Researcher: The target is a DNA-binding helix-turn-helix protein from an unclassified member of the Erysipelotrichaceae, possibly just one domain of it, and the binder is a nanobody.

Target sequence: MRQRTKHPATELTGMKLRELREKAGMTLRELANRSMIDFTYIKKIELGVSDPSIITLDILLQAMDLNLQDFFDSEYEYNFLQIEGNSEKNDI

Starting nanobody: QVQLVESGGGLVQPRGSLRLSCAASGFTENIKFDSWYRQAPGKEREMVSTILNKRGGTNYSDSVKGRFTISRDNAKNTVYLHMNSLKPEDTAVYYCNAFRGSGSPWGQGTQVTVSS

The predicted pose of the binder on its target:
């Protein structure tokens, strides 16, 4: 098992997916049933343990009547500059 | 750009019925699903029911299954919560939410009080 450095984008994606599922009023079981994606895999995605493919993410979103545009057009910001550097270290 | 107005709250006796309405106005075309939430004094806001606009699927919290029904009238841009067999535990402020991604608005709430 290759150790992967946790990327904030994977963690944010998982957290946002969980938030959307809960807002849609769905349990993990219901989302698994409607998407035909394994319950345990969805749980790992939501926890930020698994990095979903774009296709997997789209399938999960479509089960909630959402698409990738809806997912990325949200109040959560993906800011990879903060991931690559420390904004407090601008004196470097 | 989307405004939500709840109505239909009030005082009702146990085992009574009530219908809440949530009328949406403005740019409603991107609403993906509508939800009812409730918040009793001193408690966290909790989900009650959701209706998906595209597929029409409905979801309910365990505490209201079999008693409450959510529905949507697309022509009126209005979501309803039909509440039957009301219990004192259903006493709360009821809020609607229209999910449209960024900027998913809330209504101001309508009080439901079930006498004990």
């Amino acid at each position: 098992m290759r150790q992967r450095t946790k990327h904030p984008a994977t963690e944010l994606t998982g957290m946002k997916l969980r938030e959307l599922r809960e807002k849609a009023g769905m349990t993990l079981r219901e989302l698994a049933n409607r998407s035909m994606i394994d319950f345990t895999y969805i749980k790992k995605i939501e926890l930020g343990v698994s990095d979903p493919s774009i296709i997997t993410l789209d399938i999960l979103l479509q089960a909630m009547d959402l698409n990738l545009q809806d997912f990325f057009d949200s109040e959560y910001e993906y800011n990879f500059l903060q991931i690559e550097g420390n904004s407090e270290k601008n004196d470097i | 750009q989307v405004q939500l107005v709840e109505s239909g709250g009030g005082l009702v006796q146990p085992r009574g019925s009530l219908r809440l309405s949530c009328a949406a106005s403005g740019f409603t075309e991107n609403i993906k699903f509508d939800s009812w939430y409730r918040q009793a004094p001193g408690k966290e806001r909790e989900m009650v029911s959701t209706i998906l606009n595209k597929r029409g699927g409905t979801n309910y919290s365990d505490s209201v299954k079999g008693r409450f029904t959510i529905s949507r009238d697309n022509a009126k841009n209005t979501v309803y919560l039909h509440m039957n067999s009301l219990k004192p535990e259903d006493t709360a402020v009821y809020y609607c939410n229209a999910f449209r991604g960024s900027g998913s608005p809330w209504g101001q709430g309508t009080q439901v009080t079930v006498s004990s």

Where is the site?

Modeller: It spans the target's helix from Lys16 to Ala24, the loop after it, Arg34, and the stretch from Ala63 to Glu77. Numbering is sequential along each chain, with no antibody scheme. All structures and binding outcomes here are computed rather than measured.

Researcher: What does Thr50→Gln/Lys54→Asn do to the binder's affinity?

Modeller: It lowers predicted affinity, and the mutant has no reliable pose. In CDR2, Thr50 originally hydrogen-bonds to the backbone of target Lys23 and rests against Ala24, while Lys54 contacts target Asp65. Glutamine may be too long for that close approach, but either mutation could be responsible.

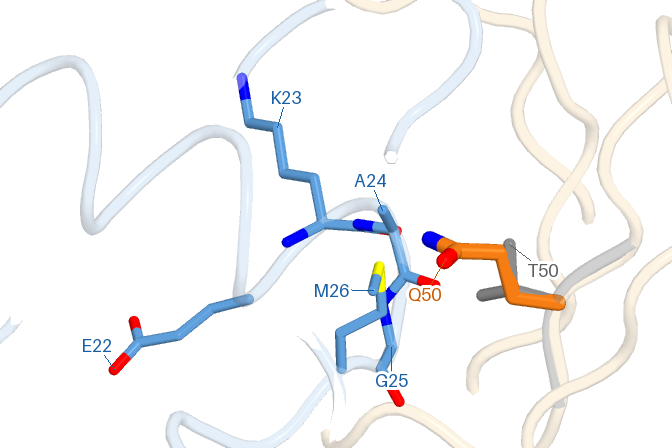
Thr50→Gln overlaid on the earlier pose near target Lys23 and Ala24, with the old side chain gray, the new one orange and target residues blue. These views use one predicted model apiece and draw its polar contacts as dashes; the text goes by what most predictions agree on, which may be fewer bonds.

Researcher: Does Phe99→Arg/Gly101→Arg favour binding or disfavour it?

Modeller: The prediction disfavours it, with no dependable pose. CDR3's Phe99 lies against target Leu20, Lys23 and Leu66, while Gly101 has no lasting contact. Arginine probably suits those leucines poorly and brings like charge near Lys23.

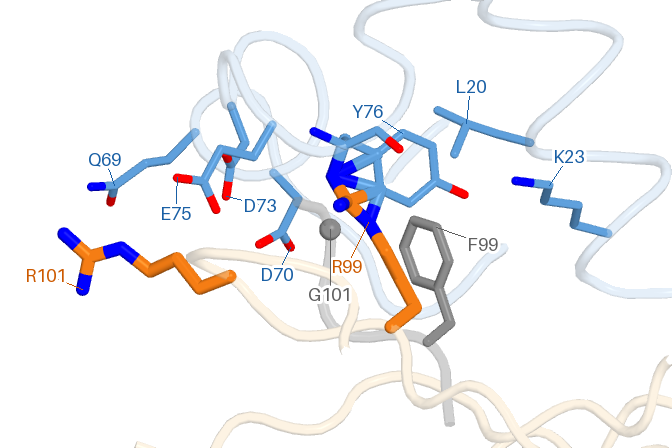
Phe99→Arg/Gly101→Arg with target Leu20, Lys23, Asp70 and Asp73.

Researcher: Is Phe33→Tyr/Thr50→Ile/Leu52→Tyr a poorer binder than the best design so far?

Modeller: Yes, it is predicted to be poorer, and its placement is uncertain. CDR1's Phe33 covers target Lys23, Ala24 and Leu66, and binder Leu52 meets target Met64 and Asp65. The tyrosines may crowd these surfaces, and isoleucine lacks Thr50's hydrogen-bonding hydroxyl.

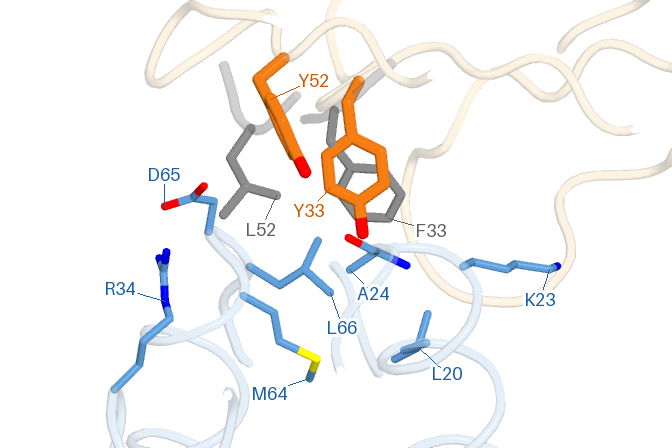
Phe33→Tyr/Leu52→Tyr with target Lys23, Ala24, Met64, Asp65 and Leu66.

Researcher: How does binding shift, if at all, with Thr50→Gln/Phe99→Leu/Ser102→Asn?

Modeller: Downward in the model, without a settled pose. Ser102 only grazes target Asp73, so I suspect the other mutations. Leucine keeps position 99 hydrophobic but offers less surface than the ring.

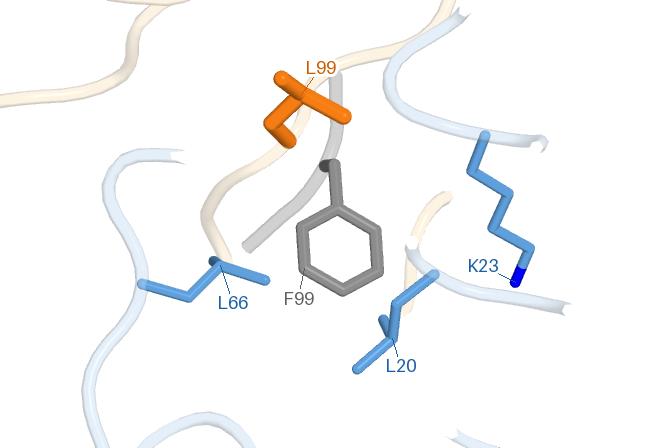
Phe99→Leu overlaid on the earlier pose beside target Leu20, Lys23 and Leu66.

Researcher: What does Thr50→Ile/Leu52→Phe/Ser102→Asp do to affinity?

Modeller: Predicted affinity falls, and no convincing complex emerges. Again position 50 cannot hydrogen-bond through its side chain, and position 52 puts a ring beside target Asp65. Both are plausible costs, though neither is isolated.

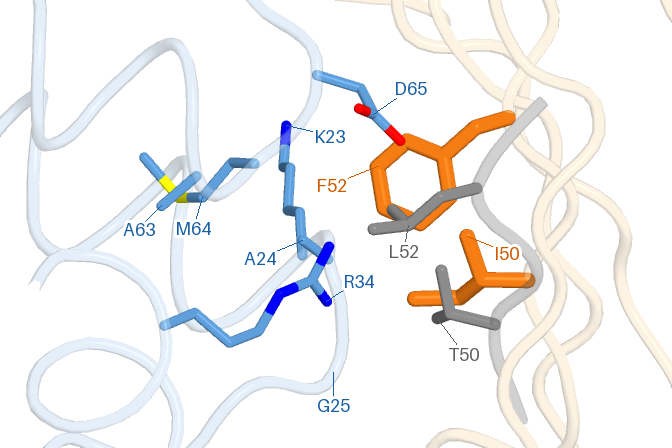
Leu52→Phe/Thr50→Ile with target Lys23, Ala24, Met64 and Asp65.

Researcher: Does Asn59→Ile/Phe99→Leu help or hinder binding?

Modeller: It is expected to hinder it, with the pose unresolved. CDR2's Asn59 hydrogen-bonds to target Arg34 and the Ala24 backbone, which isoleucine's side chain cannot do. Losing the Phe99 ring could equally explain the drop.

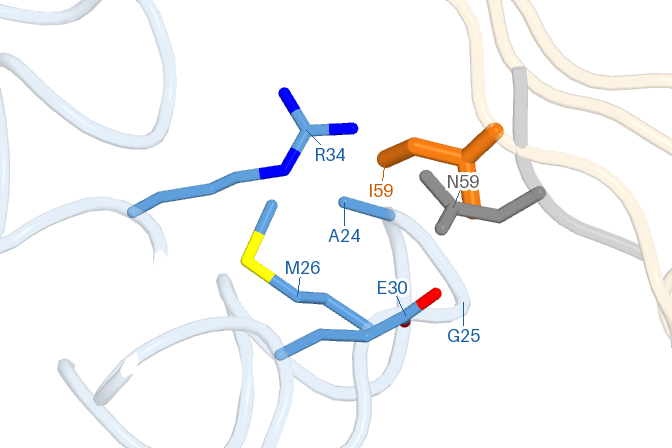
Asn59→Ile with target Ala24, Gly25 and Arg34.

Researcher: Is Thr58→Glu/Asn59→Gln a poorer binder?

Modeller: No, it is predicted to be about equivalent. Position 58 loses a faint contact with target Arg34. Gln59 gives up asparagine's hydrogen bonds but lies against target Gly25 and Met26, so those bonds seem replaceable. The starting design remains the best so far.

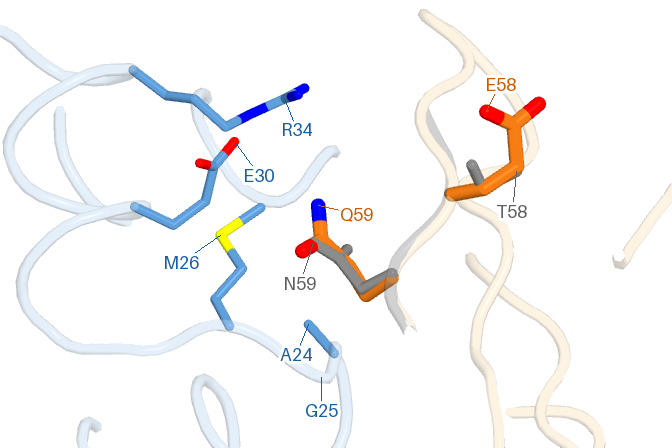
Asn59→Gln/Thr58→Glu with target Gly25, Met26 and Arg34.

Researcher: How does binding shift with Leu52→Asn/Phe99→Met/Gly101→Arg?

Modeller: It shifts downward in the prediction, with no trustworthy pose. Flexible methionine may be a poor substitute for Phe99 against the target's leucines, but the simultaneous mutations at 52 and 101 obscure the cause.

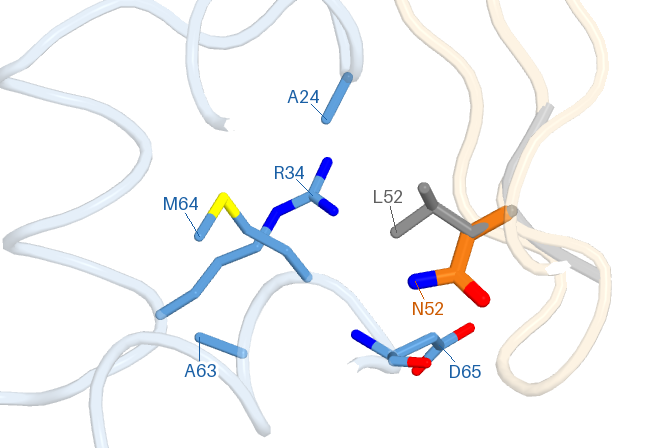
Leu52→Asn overlaid on the earlier pose near target Met64 and Asp65.

Researcher: What does Leu52→Ser/Gly57→Tyr/Gly101→Phe do to affinity?

Modeller: It raises predicted affinity greatly, making this the best design so far. Ser52 hydrogen-bonds to target Asp65, where leucine only made contact. Neither glycine had a steady partner, but Tyr57 now lies against target Arg34, Ala63 and Asp65, and Phe101 against Leu20 and Asp70. Binder Phe33 gains target Met64, binder Lys65 pairs with target Glu30, and Phe99 leaves Leu66. The rings probably cover previously unused surface, though all three mutations share the credit.

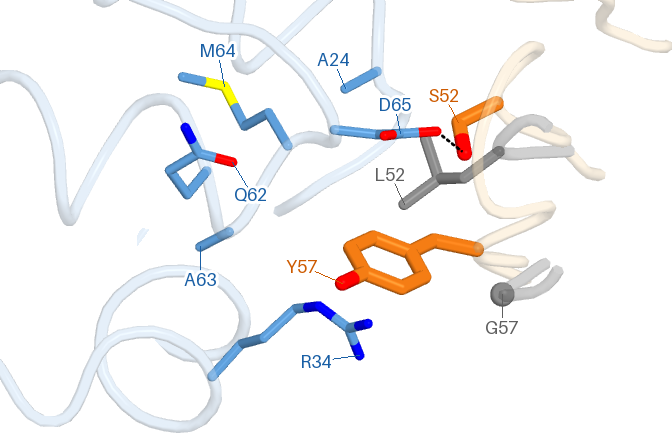
Leu52→Ser/Gly57→Tyr with target Arg34, Ala63 and Asp65.

Researcher: Building on that, does Phe33→Ser/Arg55→Lys favour binding?

Modeller: The model strongly disfavours it. Lys55 preserves arginine's contacts with target Gln62 and Asp65. Ser33, however, loses the ring's hold on target Lys23, Ala24, Met64 and Leu66. That is the likelier cause, even though binder Phe101 now reaches Leu66.

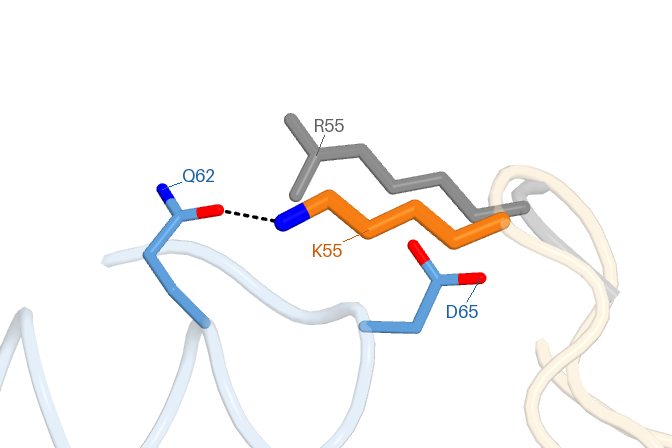
Arg55→Lys with target Gln62 and Asp65.

Researcher: Is Arg55→Tyr/Ser102→Lys poorer than the best design so far?

Modeller: Yes, by prediction. Tyr55 keeps the backbone hydrogen bond to target Asp65 but loses the bond to Gln62. Lys102 adds a salt bridge to target Asp73, and Phe101 gains Ser74. A ring may fit position 55 badly, but the contacts don't settle it.

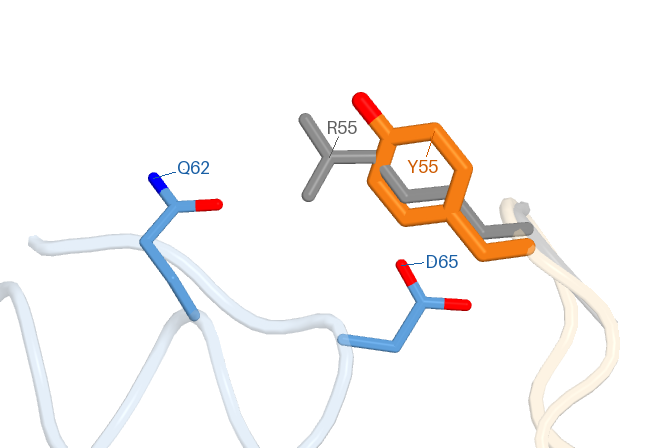
Arg55→Tyr with target Gln62 and Asp65.

Researcher: Which way does binding move with Phe33→Trp/Phe99→Asp/Ser102→Asn?

Modeller: Sharply downward in the model. Trp33 trades target Lys23 for Leu20 and hydrogen-bonds to the Met64 backbone, while Asn102 bonds to the backbone of target Glu75. Asp99 forms a salt bridge with target Lys23 but abandons Leu20. These polar gains apparently cannot replace the phenylalanines' fit.

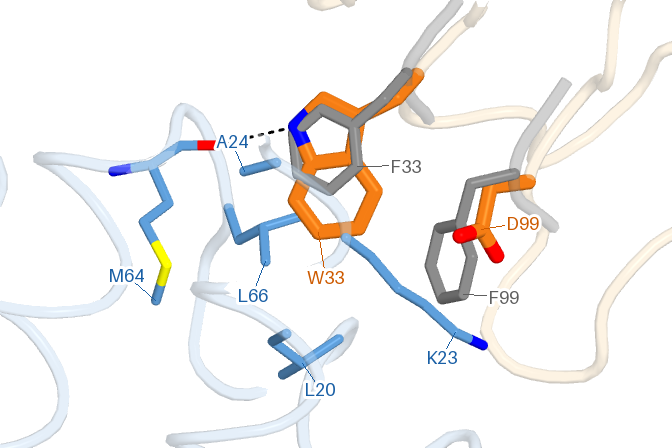
Phe33→Trp/Phe99→Asp with target Leu20, Lys23 and Met64.

Researcher: What does Ser35→Glu/Phe101→Arg do to affinity?

Modeller: It lowers predicted affinity greatly. Position 35 only brushes target Lys23 either way. Arg101 leaves target Leu20 and Asp70 for Glu75 and a salt bridge with Asp73. Covering Leu20 seems worth more than that charge pair, although Glu35 may carry its own cost.

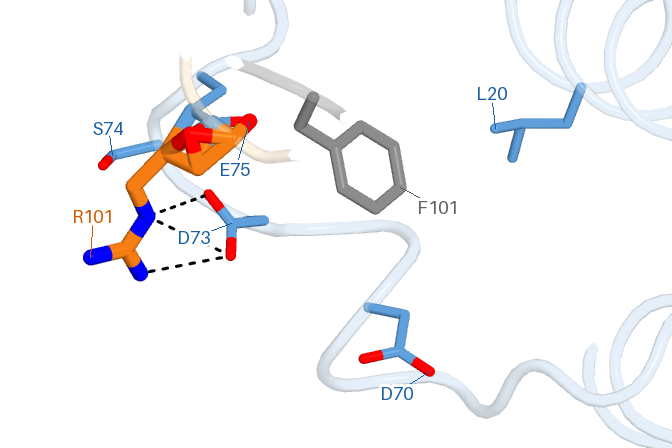
Phe101→Arg with target Leu20, Asp70, Asp73 and Glu75.

Researcher: Does Lys32→Pro/Arg55→Trp favour binding or disfavour it?

Modeller: The prediction heavily disfavours it and gives no reliable pose. CDR1's Lys32 lies against target Leu66 and forms a salt bridge with Asp70. Proline removes that charge and constrains the backbone, while tryptophan may crowd the loop beside target Asp65.

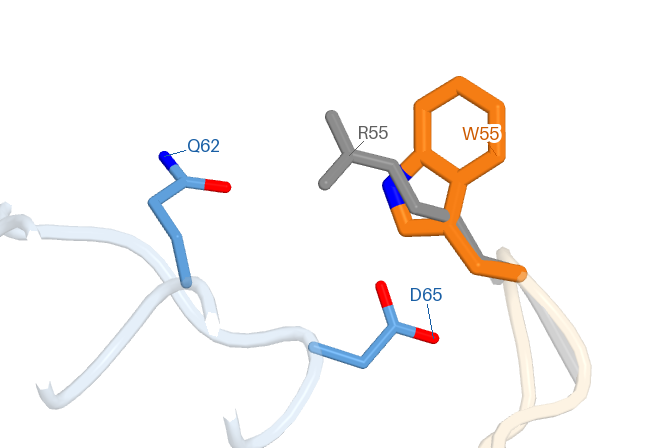
Arg55→Trp overlaid on the earlier pose beside target Gln62 and Asp65.

Researcher: Is Asn30→Gly/Arg55→Gly a poorer binder?

Modeller: No, it is predicted to bind better and becomes the best design so far. Gly30 just reaches target Asp73, and Gly55 only skims Asp65, giving up arginine's hydrogen bonds. Binder Lys32 exchanges its salt bridge with target Asp70 for a bond to that residue's backbone and gains Leu20. Phe33 loses target Met64, and the Lys54 backbone loses its bond to Asp65. The contacts don't clearly explain the gain; glycine may let the loops settle more comfortably.

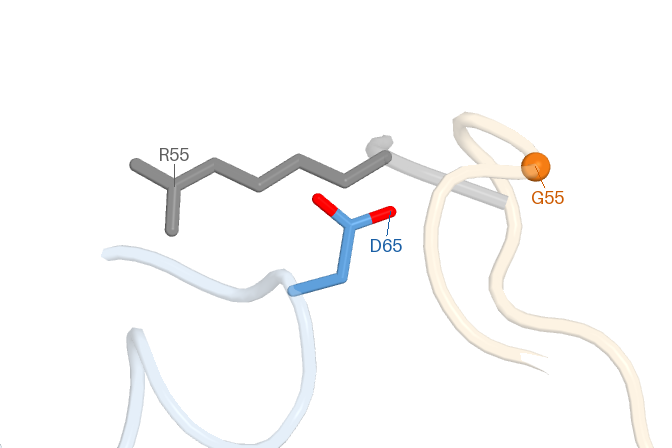
Arg55→Gly beside target Asp65, with the old binder overlaid on the new pose.

Researcher: From there, how does binding shift with Glu29→Gly/Lys54→Arg/Gly56→Arg?

Modeller: Predicted binding barely shifts. Position 29 stays clear of the target. Arg54 keeps lysine's salt bridge with target Asp70 and hydrogen bond to the Asp65 backbone. Arg56 retains glycine's backbone bond to Asp65 and adds a salt bridge there, without evident benefit.

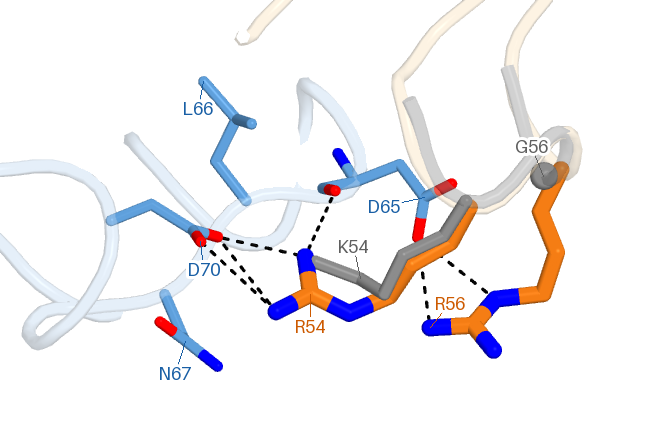
Lys54→Arg/Gly56→Arg with target Asp65 and Asp70.

Researcher: What does Lys54→Arg/Ser104→Asp do to affinity?

Modeller: Nothing meaningful; predicted affinity holds steady. Arg54 reproduces lysine's contacts, and Tyr57 gains target Met64. Asp104 pairs with target Lys23 where serine had no steady contact, but water may compete too well for that salt bridge to pay.

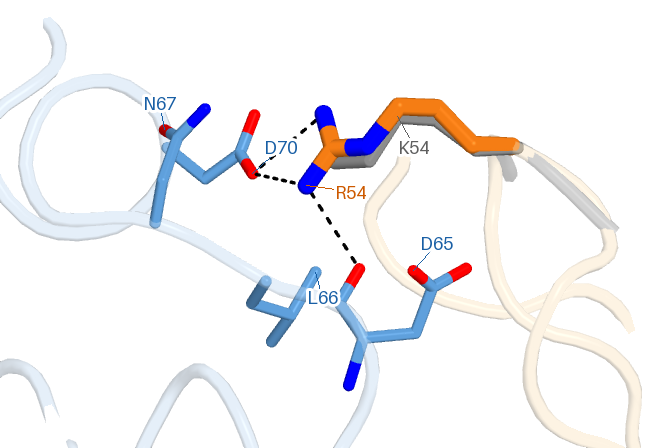
Lys54→Arg with target Asp65 and Asp70.

Researcher: Does Asn53→Gly/Lys54→Arg/Gly56→Arg favour binding?

Modeller: The prediction leans neither way, so the best design so far stands. Position 53 has no lasting contact before or after, and the arginines again pair with target Asp70 and Asp65. Extra positive charge here appears tolerated but unrewarded.

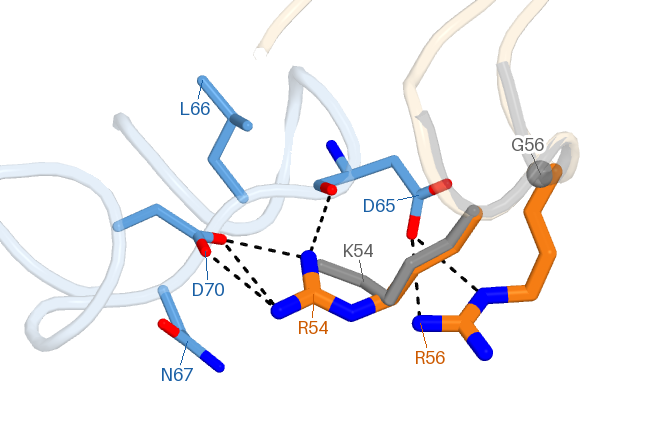
Lys54→Arg/Gly56→Arg with target Asp65, Leu66, Asn67 and Asp70.

Researcher: Is Phe33→Met/Ser35→Leu/Asn59→Ser poorer than the best design so far?

Modeller: Yes, it is predicted to be poorer. Met33 keeps target Leu20, Lys23 and Ala24 but loses Leu66, as does binder Lys32. Ser59 loses the hydrogen bond to the target's Gly25 backbone. Leu35 sits closer against target Lys23, and Tyr57 swaps a bond to the Ala24 backbone for one to Glu30. Uncovering Leu66 is a plausible cost.

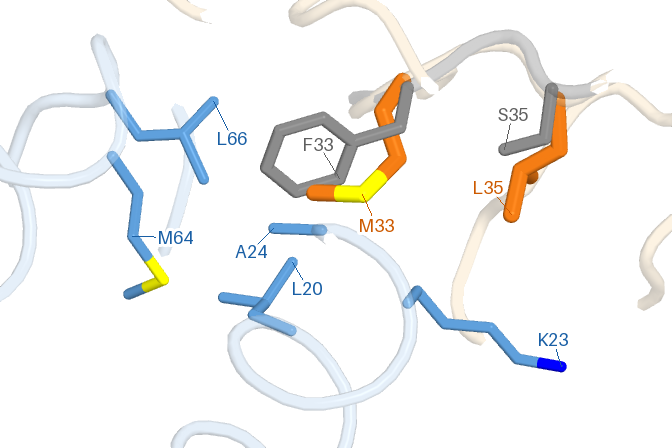
Phe33→Met/Ser35→Leu with target Leu20, Lys23, Ala24 and Leu66.

Researcher: Which design is best overall?

Modeller: The one carrying Asn30→Gly/Leu52→Ser/Arg55→Gly/Gly57→Tyr/Gly101→Phe. It is predicted to bind far better than the start, with a confidently modelled interface.

Final sequence: QVQLVESGGGLVQPRGSLRLSCAASGFTEGIKFDSWYRQAPGKEREMVSTISNKGGYTNYSDSVKGRFTISRDNAKNTVYLHMNSLKPEDTAVYYCNAFRFSGSPWGQGTQVTVSS

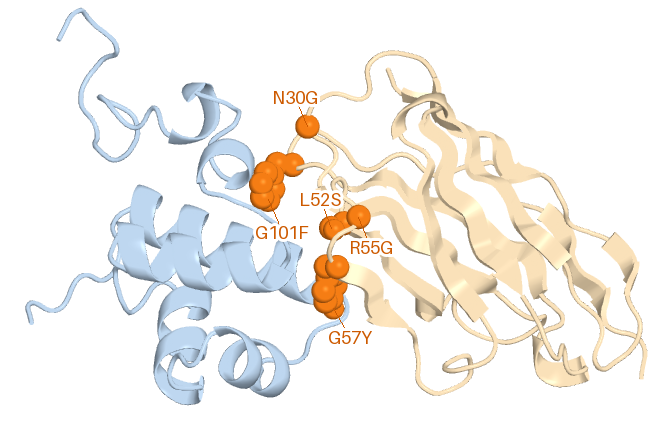
The whole final complex, with the target pale blue, the binder pale orange and side chains that differ from the start as orange spheres.

Researcher: What does this target want from a binder?

Modeller: The predictions favour aromatic cover around target Leu20. Binder Phe33, Phe99 and Phe101 all meet it, and between them reach Lys16, Glu19, Lys23, Ala24, Leu66 and Phe71. Binder Tyr57 extends that cover to target Met26 and Arg34.

Around those rings, they favour compact polar side chains: binder Thr50 and Asn59 for the target backbone from Lys23 to Gly25, and Ser52 for Asp65. Position 59 also appears to accept glutamine. Binder Lys32 and either lysine or arginine at 54 complement target Asp73 and Asp70, and the best design has flexible glycines at 30 and 55.

They argue against replacing the three phenylalanines or Thr50, putting rings at 52 or 55, and trading hydrophobic contact for salt bridges. Since every mutant combines mutations, each of these preferences remains an inference.